Biochemist: How does the starting antibody Fv sit on its target, a bacterial YlbF family regulator?

Target: MAGVEILDAIAEKAREIGRLLSRTPEYESLKRANQQLGEDREAVTDMNRLAELEQQITSDLRSGNEPSAEVQEEYGSLAEQLQQRTAYQSVVAAQSNFERVMARINEEIARGIESGEQSRIILP

Starting design: VH: EVQLVQSGAEVKKPGASVKVSCKASGYFYILPQFHWVRQAPGQGLEWIGGISLGIGQAIYRRKFQGRVTMTADTSTSTVYMELSSLRSEDTAVYYCARGVFFTLDYWGQGTLVTVSS VL: DVQVTQSPSSLSASVGDRVTITCRSSQSLLSSFGHNYLSWYLHKPGKAPQLLIYEVSKRASGVPDRFSGSGSGTDFTLTISSLQPEDFATYYCMQSSVISFTFGQGTKVEIK

Predicted complex (target, then binder):
């Protein structure tokens, strides 16, 4: 009973954190960057083609064959082109910033655990 | 800063298996490749293999083919490497790294795996 | 498999010295796959490796301009124009392709 009530309270706090996270500039920037990338038809085409080439390369290697030079060259060329697109770079940067926010939340959880242990320890 | 957090050190006997985890903070699908690199005592860096999260498939260095399995759980942003049939020469620090277009720009802290009889 | 070999295996240098490390590939990295994917890493004991140079000559974010890379085909060079105390480490080149990644054996740069 008490353990279930504590977990329900933790879950409620976690949902509150999620609602606050959805309002951070970092999350809004990540959402916007994703939308802009998804609207960049050339970037989406390149990403889809890269996935196809990865499947082909993996299939060849599993069959004991080396992928053709043409497949390897196309993969490298598309990867380079995608990396240079502003929309792709924006998502990478926004993802990194949002990951930093998540790291801070984990740090605060760790501090909360430490504080809870110290309160217990004080009572002999 | 973006960090890859690996599971703790392991001590194993020859013939056993080890599974090392690597967790990325705040996962997003467009950075699809994670790699495993090891360093044995007194040795250089050695690439073991990598996994593409886009297709969920892995490529392994030929030396490890048949003994290594790499998997991913995208819901937890965690990748795994399992190495089986361990030998003393598998004693090493195992790193995960996130790759973008043929580079390894973010690394985990390393996981020491010790194989001793 | 592509093999890469570094030279020298180790060197001793003083602060302020110009240091040159070479990396040689067993196969040309130029244009056979449309790209020269050669990168350089710094590794200190007890720490994770750190990317210095990618695509032969491009510096990673936060890497000082005393680090430079050059080369093409089979021969590549990392240069440290004026060695600093924090630069004493082991340096690795890495060849990468769509099918494999290969590190050189490393070059240890030690204080003289």
């Amino acid at each position: 009973m008490a353990g279930v009530e504590i977990l329900d309270a933790i879950a409620e706090k976690a949902r509150e954190i999620g609602r606050l996270l959805s309002r951070t500039p970092e999350y809004e920037s990540l959402k916007r960057a994703n939308q802009q990338l998804g609207e960049d038809r050339e970037a989406v085409t390149d990403m889809n083609r890269l996935a196809e080439l990865e499947q082909q390369i993996t299939s060849d290697l599993r069959s004991g064959n080396e992928p053709s030079a043409e497949v390897q060259e196309e993969y490298g060329s598309l990867a380079e082109q995608l990396q240079q697109r502003t929309a792709y770079q924006s998502v990478v940067a926004a993802q990194s910033n949002f990951e930093r926010v998540m790291a801070r939340i984990n740090e605060e959880i760790a501090r909360g655990i430490e504080s809870g242990e110290q309160s217990r320890i004080i009572l002999p | 800063e973006v960090q890859l957090v690996q599971s703790g050190a392991e001590v194993k006997k020859p013939g056993a298996s080890v599974k090392v985890s690597c967790k990325a903070s705040g996962y997003f699908y467009i950075l699809p490749q994670f790699h495993w690199v090891r360093q044995a005592p007194g040795q250089g860096l050695e690439w073991i293999g990598g996994i593409s999260l886009g297709i969920g498939q892995a490529i392994y260095r030929r030396k490890f083919q048949g003994r290594v399995t790499m998997t991913a759980d995208t819901s937890t942003s965690t990748v795994y490497m399992e190495l089986s049939s361990l030998r003393s020469e598998d004693t090493a620090v195992y790193y995960c790294a996130r790759g973008v277009f043929f580079t390894l720009d973010y690394w985990g802290q390393g996981t020491l795996v010790t194989v001793s009889s | 498999d592509v093999q890469v070999t570094q030279s020298p295996s180790s060197l001793s240098a003083s602060v302020g010295d110009r240091v040159t490390i070479t990396c040689r590939s067993s196969q040309s990295l130029l244009s056979s796959f449309g790209h020269n994917y050669l990168s350089w890493y710094l590794h200190k004991p007890g720490k994770a490796p750190q990317l210095l140079i990618y695509e032969v000559s491009k510096r990673a974010s936060g890497v000082p301009d005393r680090f430079s890379g050059s080369g093409s085909g089979t021969d590549f060079t990392l240069t440290i124009s004026s060695l600093q105390p924090e630069d004493f480490a082991t340096y690795y080149c890495m060849q990468s392709s769509v099918i494999s990644f290969t590190f050189g054996q490393g070059t240890k740069v030690e204080i003289k």

Structural biologist: All structures and binding effects here are computed and would need experimental confirmation. Numbering is sequential along each chain; HC and LC mark the antibody's heavy and light chains.

HC Gln33 and Ser52 hydrogen-bond to target Glu54, and HC Arg98 forms a salt bridge with target Glu99. HC Phe101 and Phe102 lie along the target helix from Tyr75 to Gln83. LC His35 meets target Glu80, while LC Ile99 rests against target Leu61, Glu66 and Pro67.

Biochemist: Might the HC isoleucine 55 to serine variant be expected to bind more poorly?

Structural biologist: No; it is predicted to bind far better and becomes the template. Isoleucine lies against target Glu54 and Gln55, whereas serine only grazes Glu54. HC Tyr29 also gains contacts with target Leu30, Asn34 and Gln95. A small polar residue probably suits this polar spot and lets the antibody settle differently.

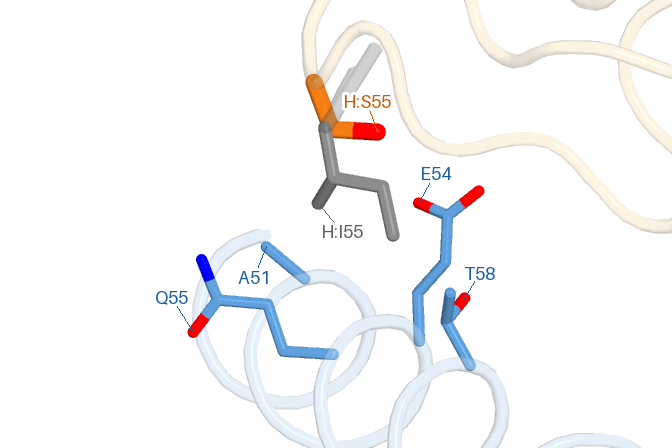
HC isoleucine 55 to serine, with the old side chain gray, the new one orange, and target Ala51, Glu54, Gln55 and Thr58 blue. Each close-up shows one of several predicted models, with close polar atoms joined by dashes; the text counts only contacts that most of the models share.

Biochemist: Is binding diminished in the HC glycine 26 to alanine variant?

Structural biologist: Yes, predicted binding is diminished, so glycine stays. Glycine brushes target Glu99, while alanine makes a backbone hydrogen bond to target Gln95. However, HC Tyr29 and Ile30 lose their backbone bonds to that glutamine, suggesting that the methyl group shifts the loop unfavorably.

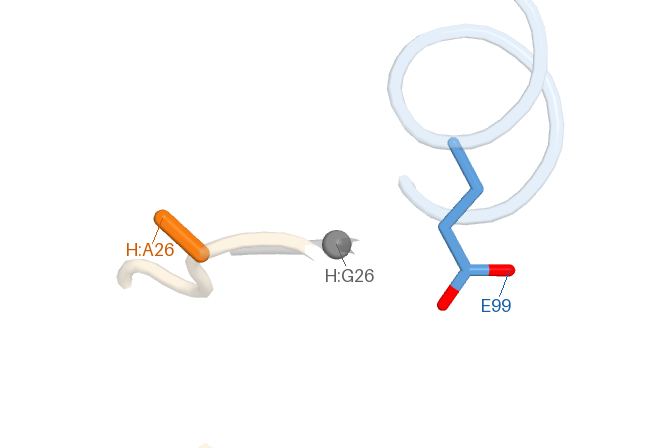
HC glycine 26 to alanine, near target Glu99.

Biochemist: Will the target be bound less tightly after LC phenylalanine 33 to tyrosine?

Structural biologist: No, about equally tightly by prediction, and the template is unchanged. Packing against target Gln72 gives way to a glancing contact with Glu73, and the hydroxyl finds no evident partner.

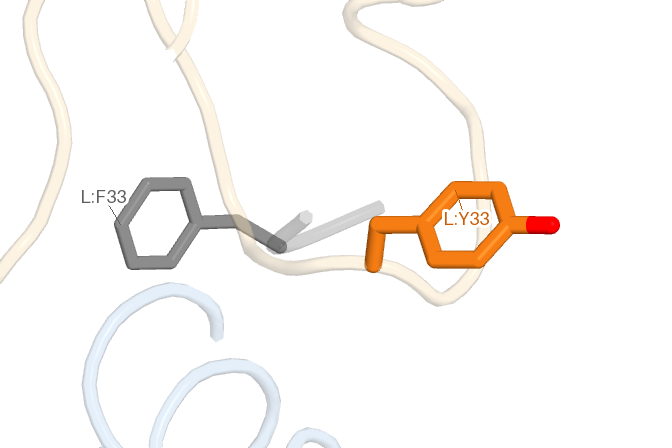
LC phenylalanine 33 to tyrosine, with the old binder overlaid on the new pose.

Biochemist: Assess whether HC glutamine 57 to glutamate is likely to gain or lose affinity.

Structural biologist: It is expected to lose affinity, so glutamine stays. Both residues touch target Gln55 and Thr58, and glutamate adds a hydrogen bond to Thr58 and a salt bridge to target Arg62. But HC Phe28 and Ile30 lose contacts with target Gln95, which may outweigh the local gains.

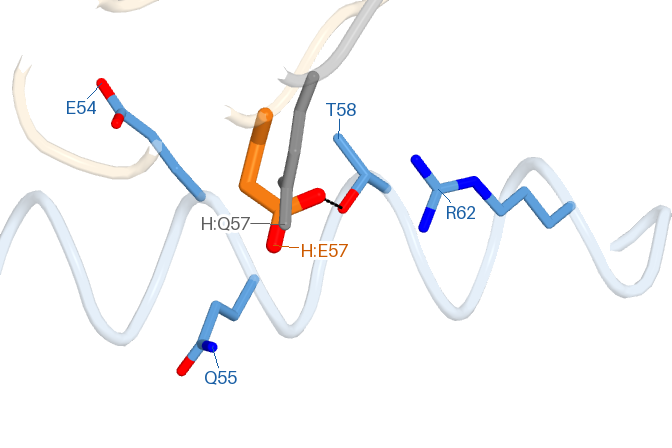
HC glutamine 57 to glutamate, beside target Glu54, Gln55, Thr58 and Arg62.

Biochemist: Might LC isoleucine 99 to leucine give poorer binding?

Structural biologist: Yes, far poorer binding is expected, and the template stands. Isoleucine fits against target Leu61, Glu66 and Pro67; with leucine, the antibody cannot be placed reliably. Since these side chains are isomers, the position of the branch may matter.

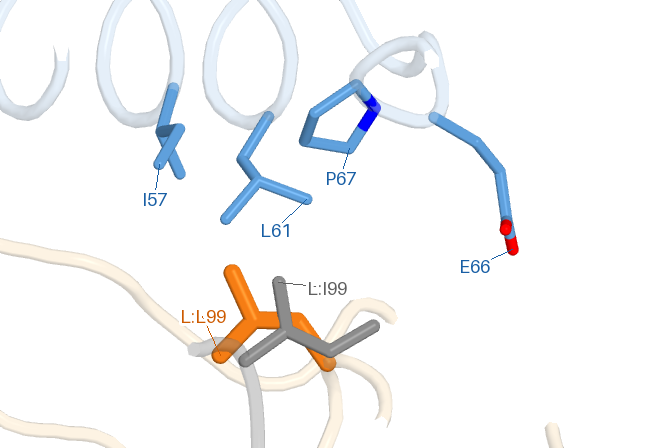
LC isoleucine 99 to leucine, with target Ile57, Leu61, Glu66 and Pro67.

Biochemist: Is binding diminished by LC isoleucine 99 to tyrosine?

Structural biologist: Yes, greatly diminished in the prediction, so isoleucine stays. Tyrosine still touches target Leu61 and Pro67, reaches Gln72 and hydrogen-bonds to Glu66. Yet HC Tyr29 loses contacts with target Leu30 and Gln95, and HC Ile30 leaves target Tyr88. Accommodating the ring may displace the heavy chain.

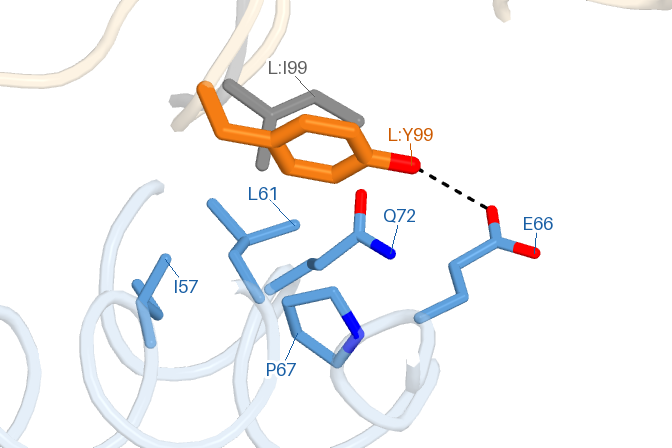
LC isoleucine 99 to tyrosine, among target Leu61, Glu66, Pro67 and Gln72.

Biochemist: Will the target be bound less tightly after HC proline 32 to tyrosine plus HC glycine 54 to leucine?

Structural biologist: No, tighter binding is predicted, and both substitutions enter the template. Neither original residue makes a consistent contact. Now tyrosine lies against target Gln95 and leucine covers target Met47, Leu50 and Ala51. HC Tyr29 trades target Leu30 and Gln95 for Val91, and HC Leu31 gains target Tyr88. Burying hydrophobic surface plausibly helps, though neither substitution can be credited alone.

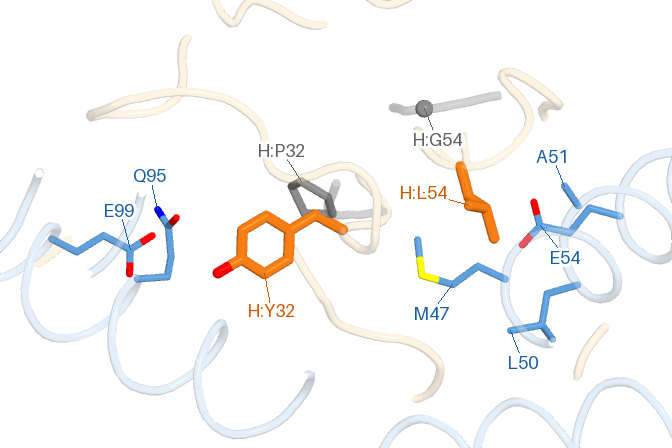
HC proline 32 to tyrosine and glycine 54 to leucine, with target Met47, Leu50, Ala51 and Gln95 and the old binder overlaid on the new pose.

Biochemist: Assess the likely affinity change for HC tyrosine 32 to methionine with HC alanine 58 to aspartate.

Structural biologist: A large loss is predicted, so neither is kept. Methionine gives up the ring's contact with target Gln95. Aspartate forms a salt bridge with target Arg62, which alanine only skims. That bridge does not rescue the pair, but either substitution could be responsible.

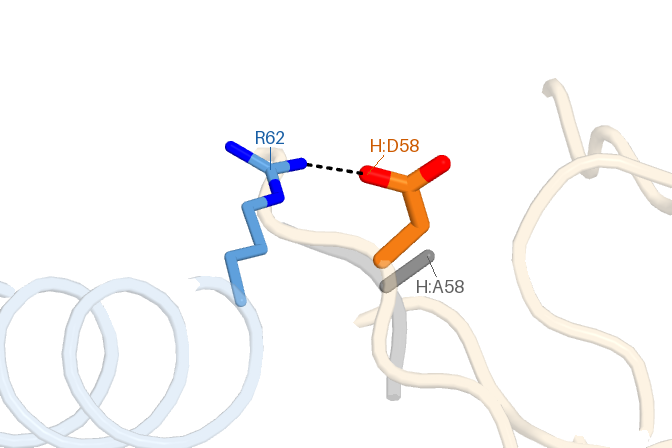
HC alanine 58 to aspartate, beside target Arg62.

Biochemist: Might the LC histidine 35 to glycine variant bind more poorly?

Structural biologist: Yes, much poorer binding is expected, so histidine stays. Its ring rests on target Glu80, and without it no dependable binding arrangement emerges. Glycine removes that packing and may also loosen the loop.

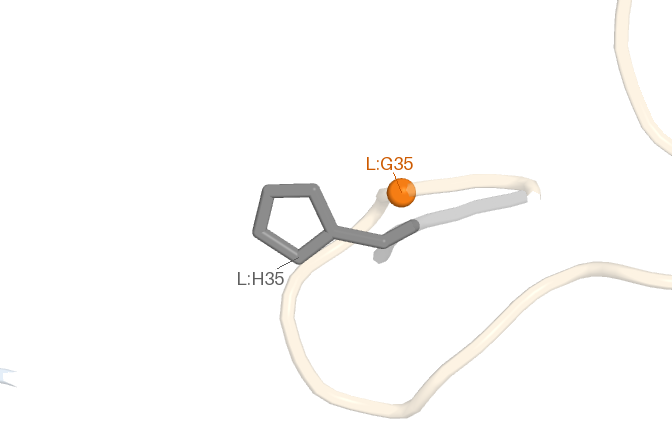
LC histidine 35 to glycine, with the old binder overlaid on the new pose.

Biochemist: Is binding diminished with HC leucine 31 to arginine and HC tyrosine 106 to tryptophan?

Structural biologist: No, predicted binding is about the same, and the template stands. Leucine nestles against target Met47, Leu82 and Tyr88, whereas arginine scarcely reaches Tyr88, and HC Tyr29 loses target Val91. Neither aromatic residue at HC 106 engages the target consistently. The contacts do not explain this tolerance.

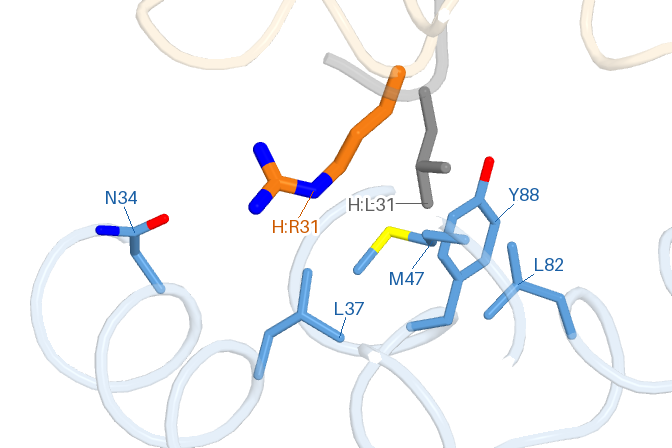
HC leucine 31 to arginine, with target Asn34, Leu37, Met47, Leu82 and Tyr88.

Biochemist: Will the target be bound less tightly after HC serine 55 to histidine?

Structural biologist: Yes, far less tightly by prediction, so serine stays. In this template it tucks against target Ala51 and hydrogen-bonds to Glu54. Histidine also bonds to Glu54, but HC Leu54 loses target Met47 and HC Gln57 loses target Gln55. As with isoleucine, bulk seems to be the problem.

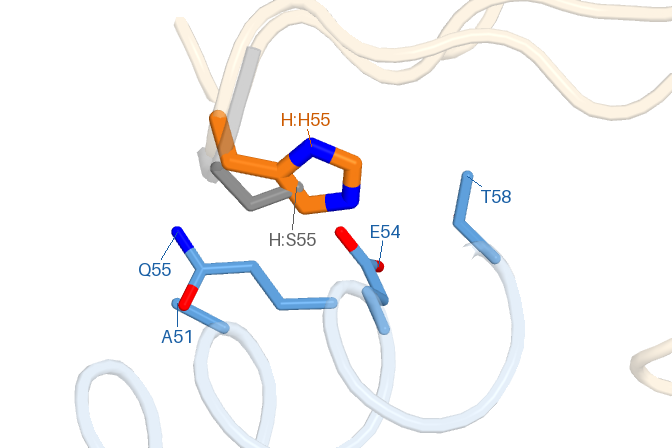
HC serine 55 to histidine, near target Ala51, Glu54, Gln55 and Thr58.

Biochemist: Assess whether HC tyrosine 29 to leucine with HC phenylalanine 101 to leucine is likely to gain or lose affinity.

Structural biologist: It is expected to lose a great deal, so both rings stay. HC 29 keeps target Val91 but exchanges Asn34 for Val92 and Gln95. HC 101 keeps target Ala79 and Gln83 but exchanges Leu50 and Tyr75 for Glu80. LC Val98 also loses target Ile57. Leucine may lack the rings' reach, although the two effects cannot be separated.

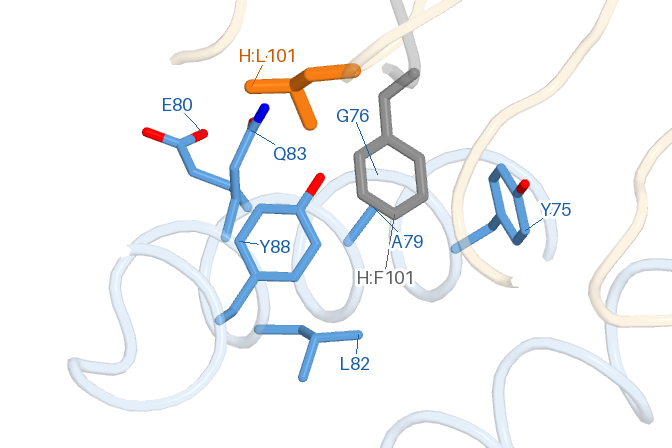
HC phenylalanine 101 to leucine, with target Tyr75, Ala79, Glu80 and Gln83.

Biochemist: Might LC tyrosine 37 to phenylalanine give poorer binding?

Structural biologist: Yes, far poorer binding is predicted, and tyrosine stays. It touches and hydrogen-bonds to target Glu80, while the phenylalanine variant has no reliable placement. Only the hydroxyl is removed, suggesting that this bond is an anchor.

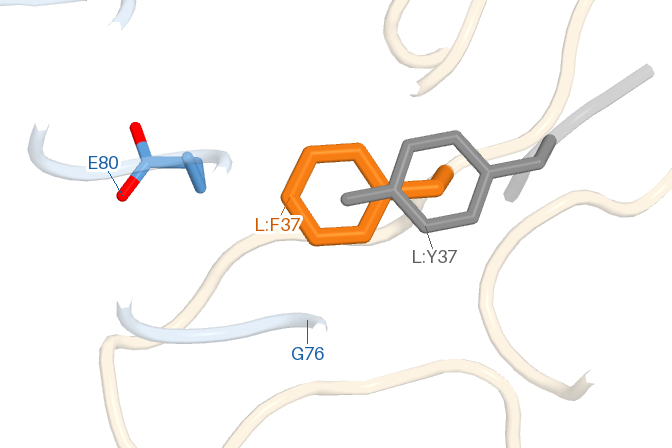
LC tyrosine 37 to phenylalanine, near target Gly76 and Glu80.

Biochemist: Is binding diminished with HC tyrosine 29 to alanine and HC serine 55 to aspartate?

Structural biologist: Yes, computed binding is sharply diminished, and neither is kept. The complex is too uncertain to assign new contacts. Alanine removes the ring that meets target Asn34 and Val91, while aspartate puts a negative charge where serine bonds to target Glu54. Lost packing, repulsion or both could be responsible.

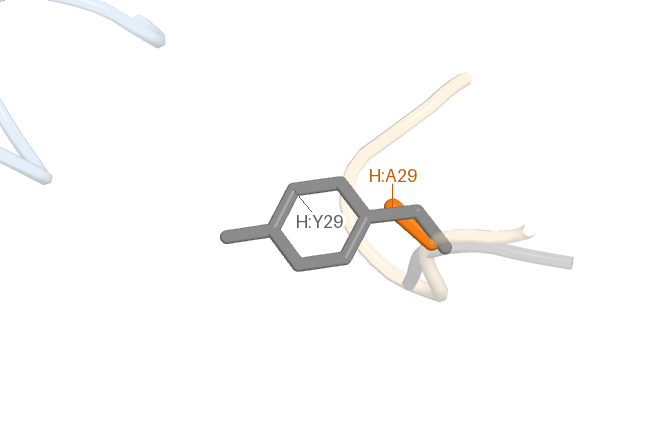
HC tyrosine 29 to alanine, with the old binder overlaid on the new pose.

Biochemist: Will the target be bound less tightly after HC glutamine 57 to isoleucine?

Structural biologist: Yes, weaker binding is predicted, so glutamine remains. Both residues contact target Gln55 and Thr58, but HC Ile59 now loses target Leu61. Like glutamate, isoleucine here appears to carry a cost elsewhere.

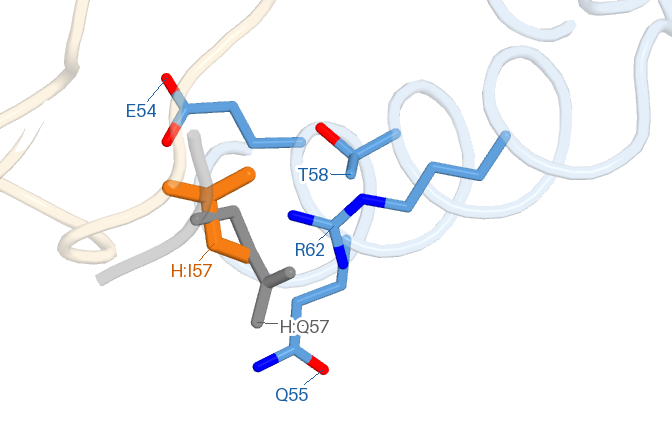
HC glutamine 57 to isoleucine, beside target Glu54, Gln55, Thr58 and Arg62.

Biochemist: Which design is best overall?

Structural biologist: The template carrying HC isoleucine 55 to serine, proline 32 to tyrosine and glycine 54 to leucine. It is predicted to bind far better than the start, with moderate confidence in its interface.

Final design: VH: EVQLVQSGAEVKKPGASVKVSCKASGYFYILYQFHWVRQAPGQGLEWIGGISLLSGQAIYRRKFQGRVTMTADTSTSTVYMELSSLRSEDTAVYYCARGVFFTLDYWGQGTLVTVSS VL: DVQVTQSPSSLSASVGDRVTITCRSSQSLLSSFGHNYLSWYLHKPGKAPQLLIYEVSKRASGVPDRFSGSGSGTDFTLTISSLQPEDFATYYCMQSSVISFTFGQGTKVEIK

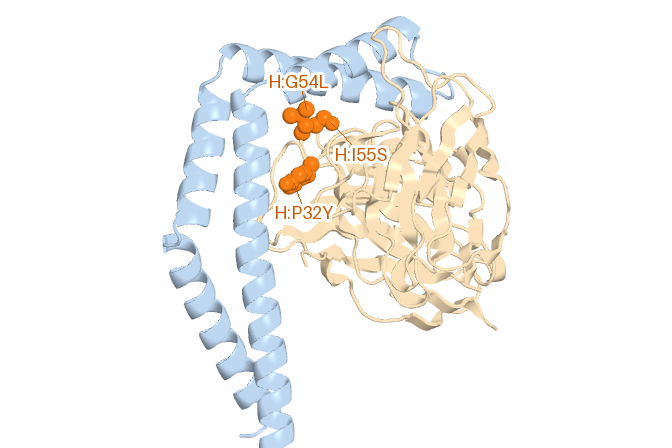
The final complex, with the target pale blue, the binder pale orange and side chains that differ from the start as orange spheres.

Biochemist: What does this target want from a binder?

Structural biologist: The predictions favor a small, neutral hydrogen-bond donor at HC 55 beside target Glu54. As a pair, they favor HC Leu54 on the hydrophobic patch around target Leu50 and HC Tyr32 against target Gln95. They support keeping LC His35 and Tyr37 at target Glu80, LC Ile99 against target Leu61 and Pro67, HC Gly26 and HC Gln57. The aromatic rings at HC 29 and 101 also look useful, though that evidence comes only from paired substitutions.

They disfavor bulk, and possibly negative charge, at HC 55, a different shape at LC 99, and new hydrogen bonds or salt bridges that come at the expense of contacts elsewhere.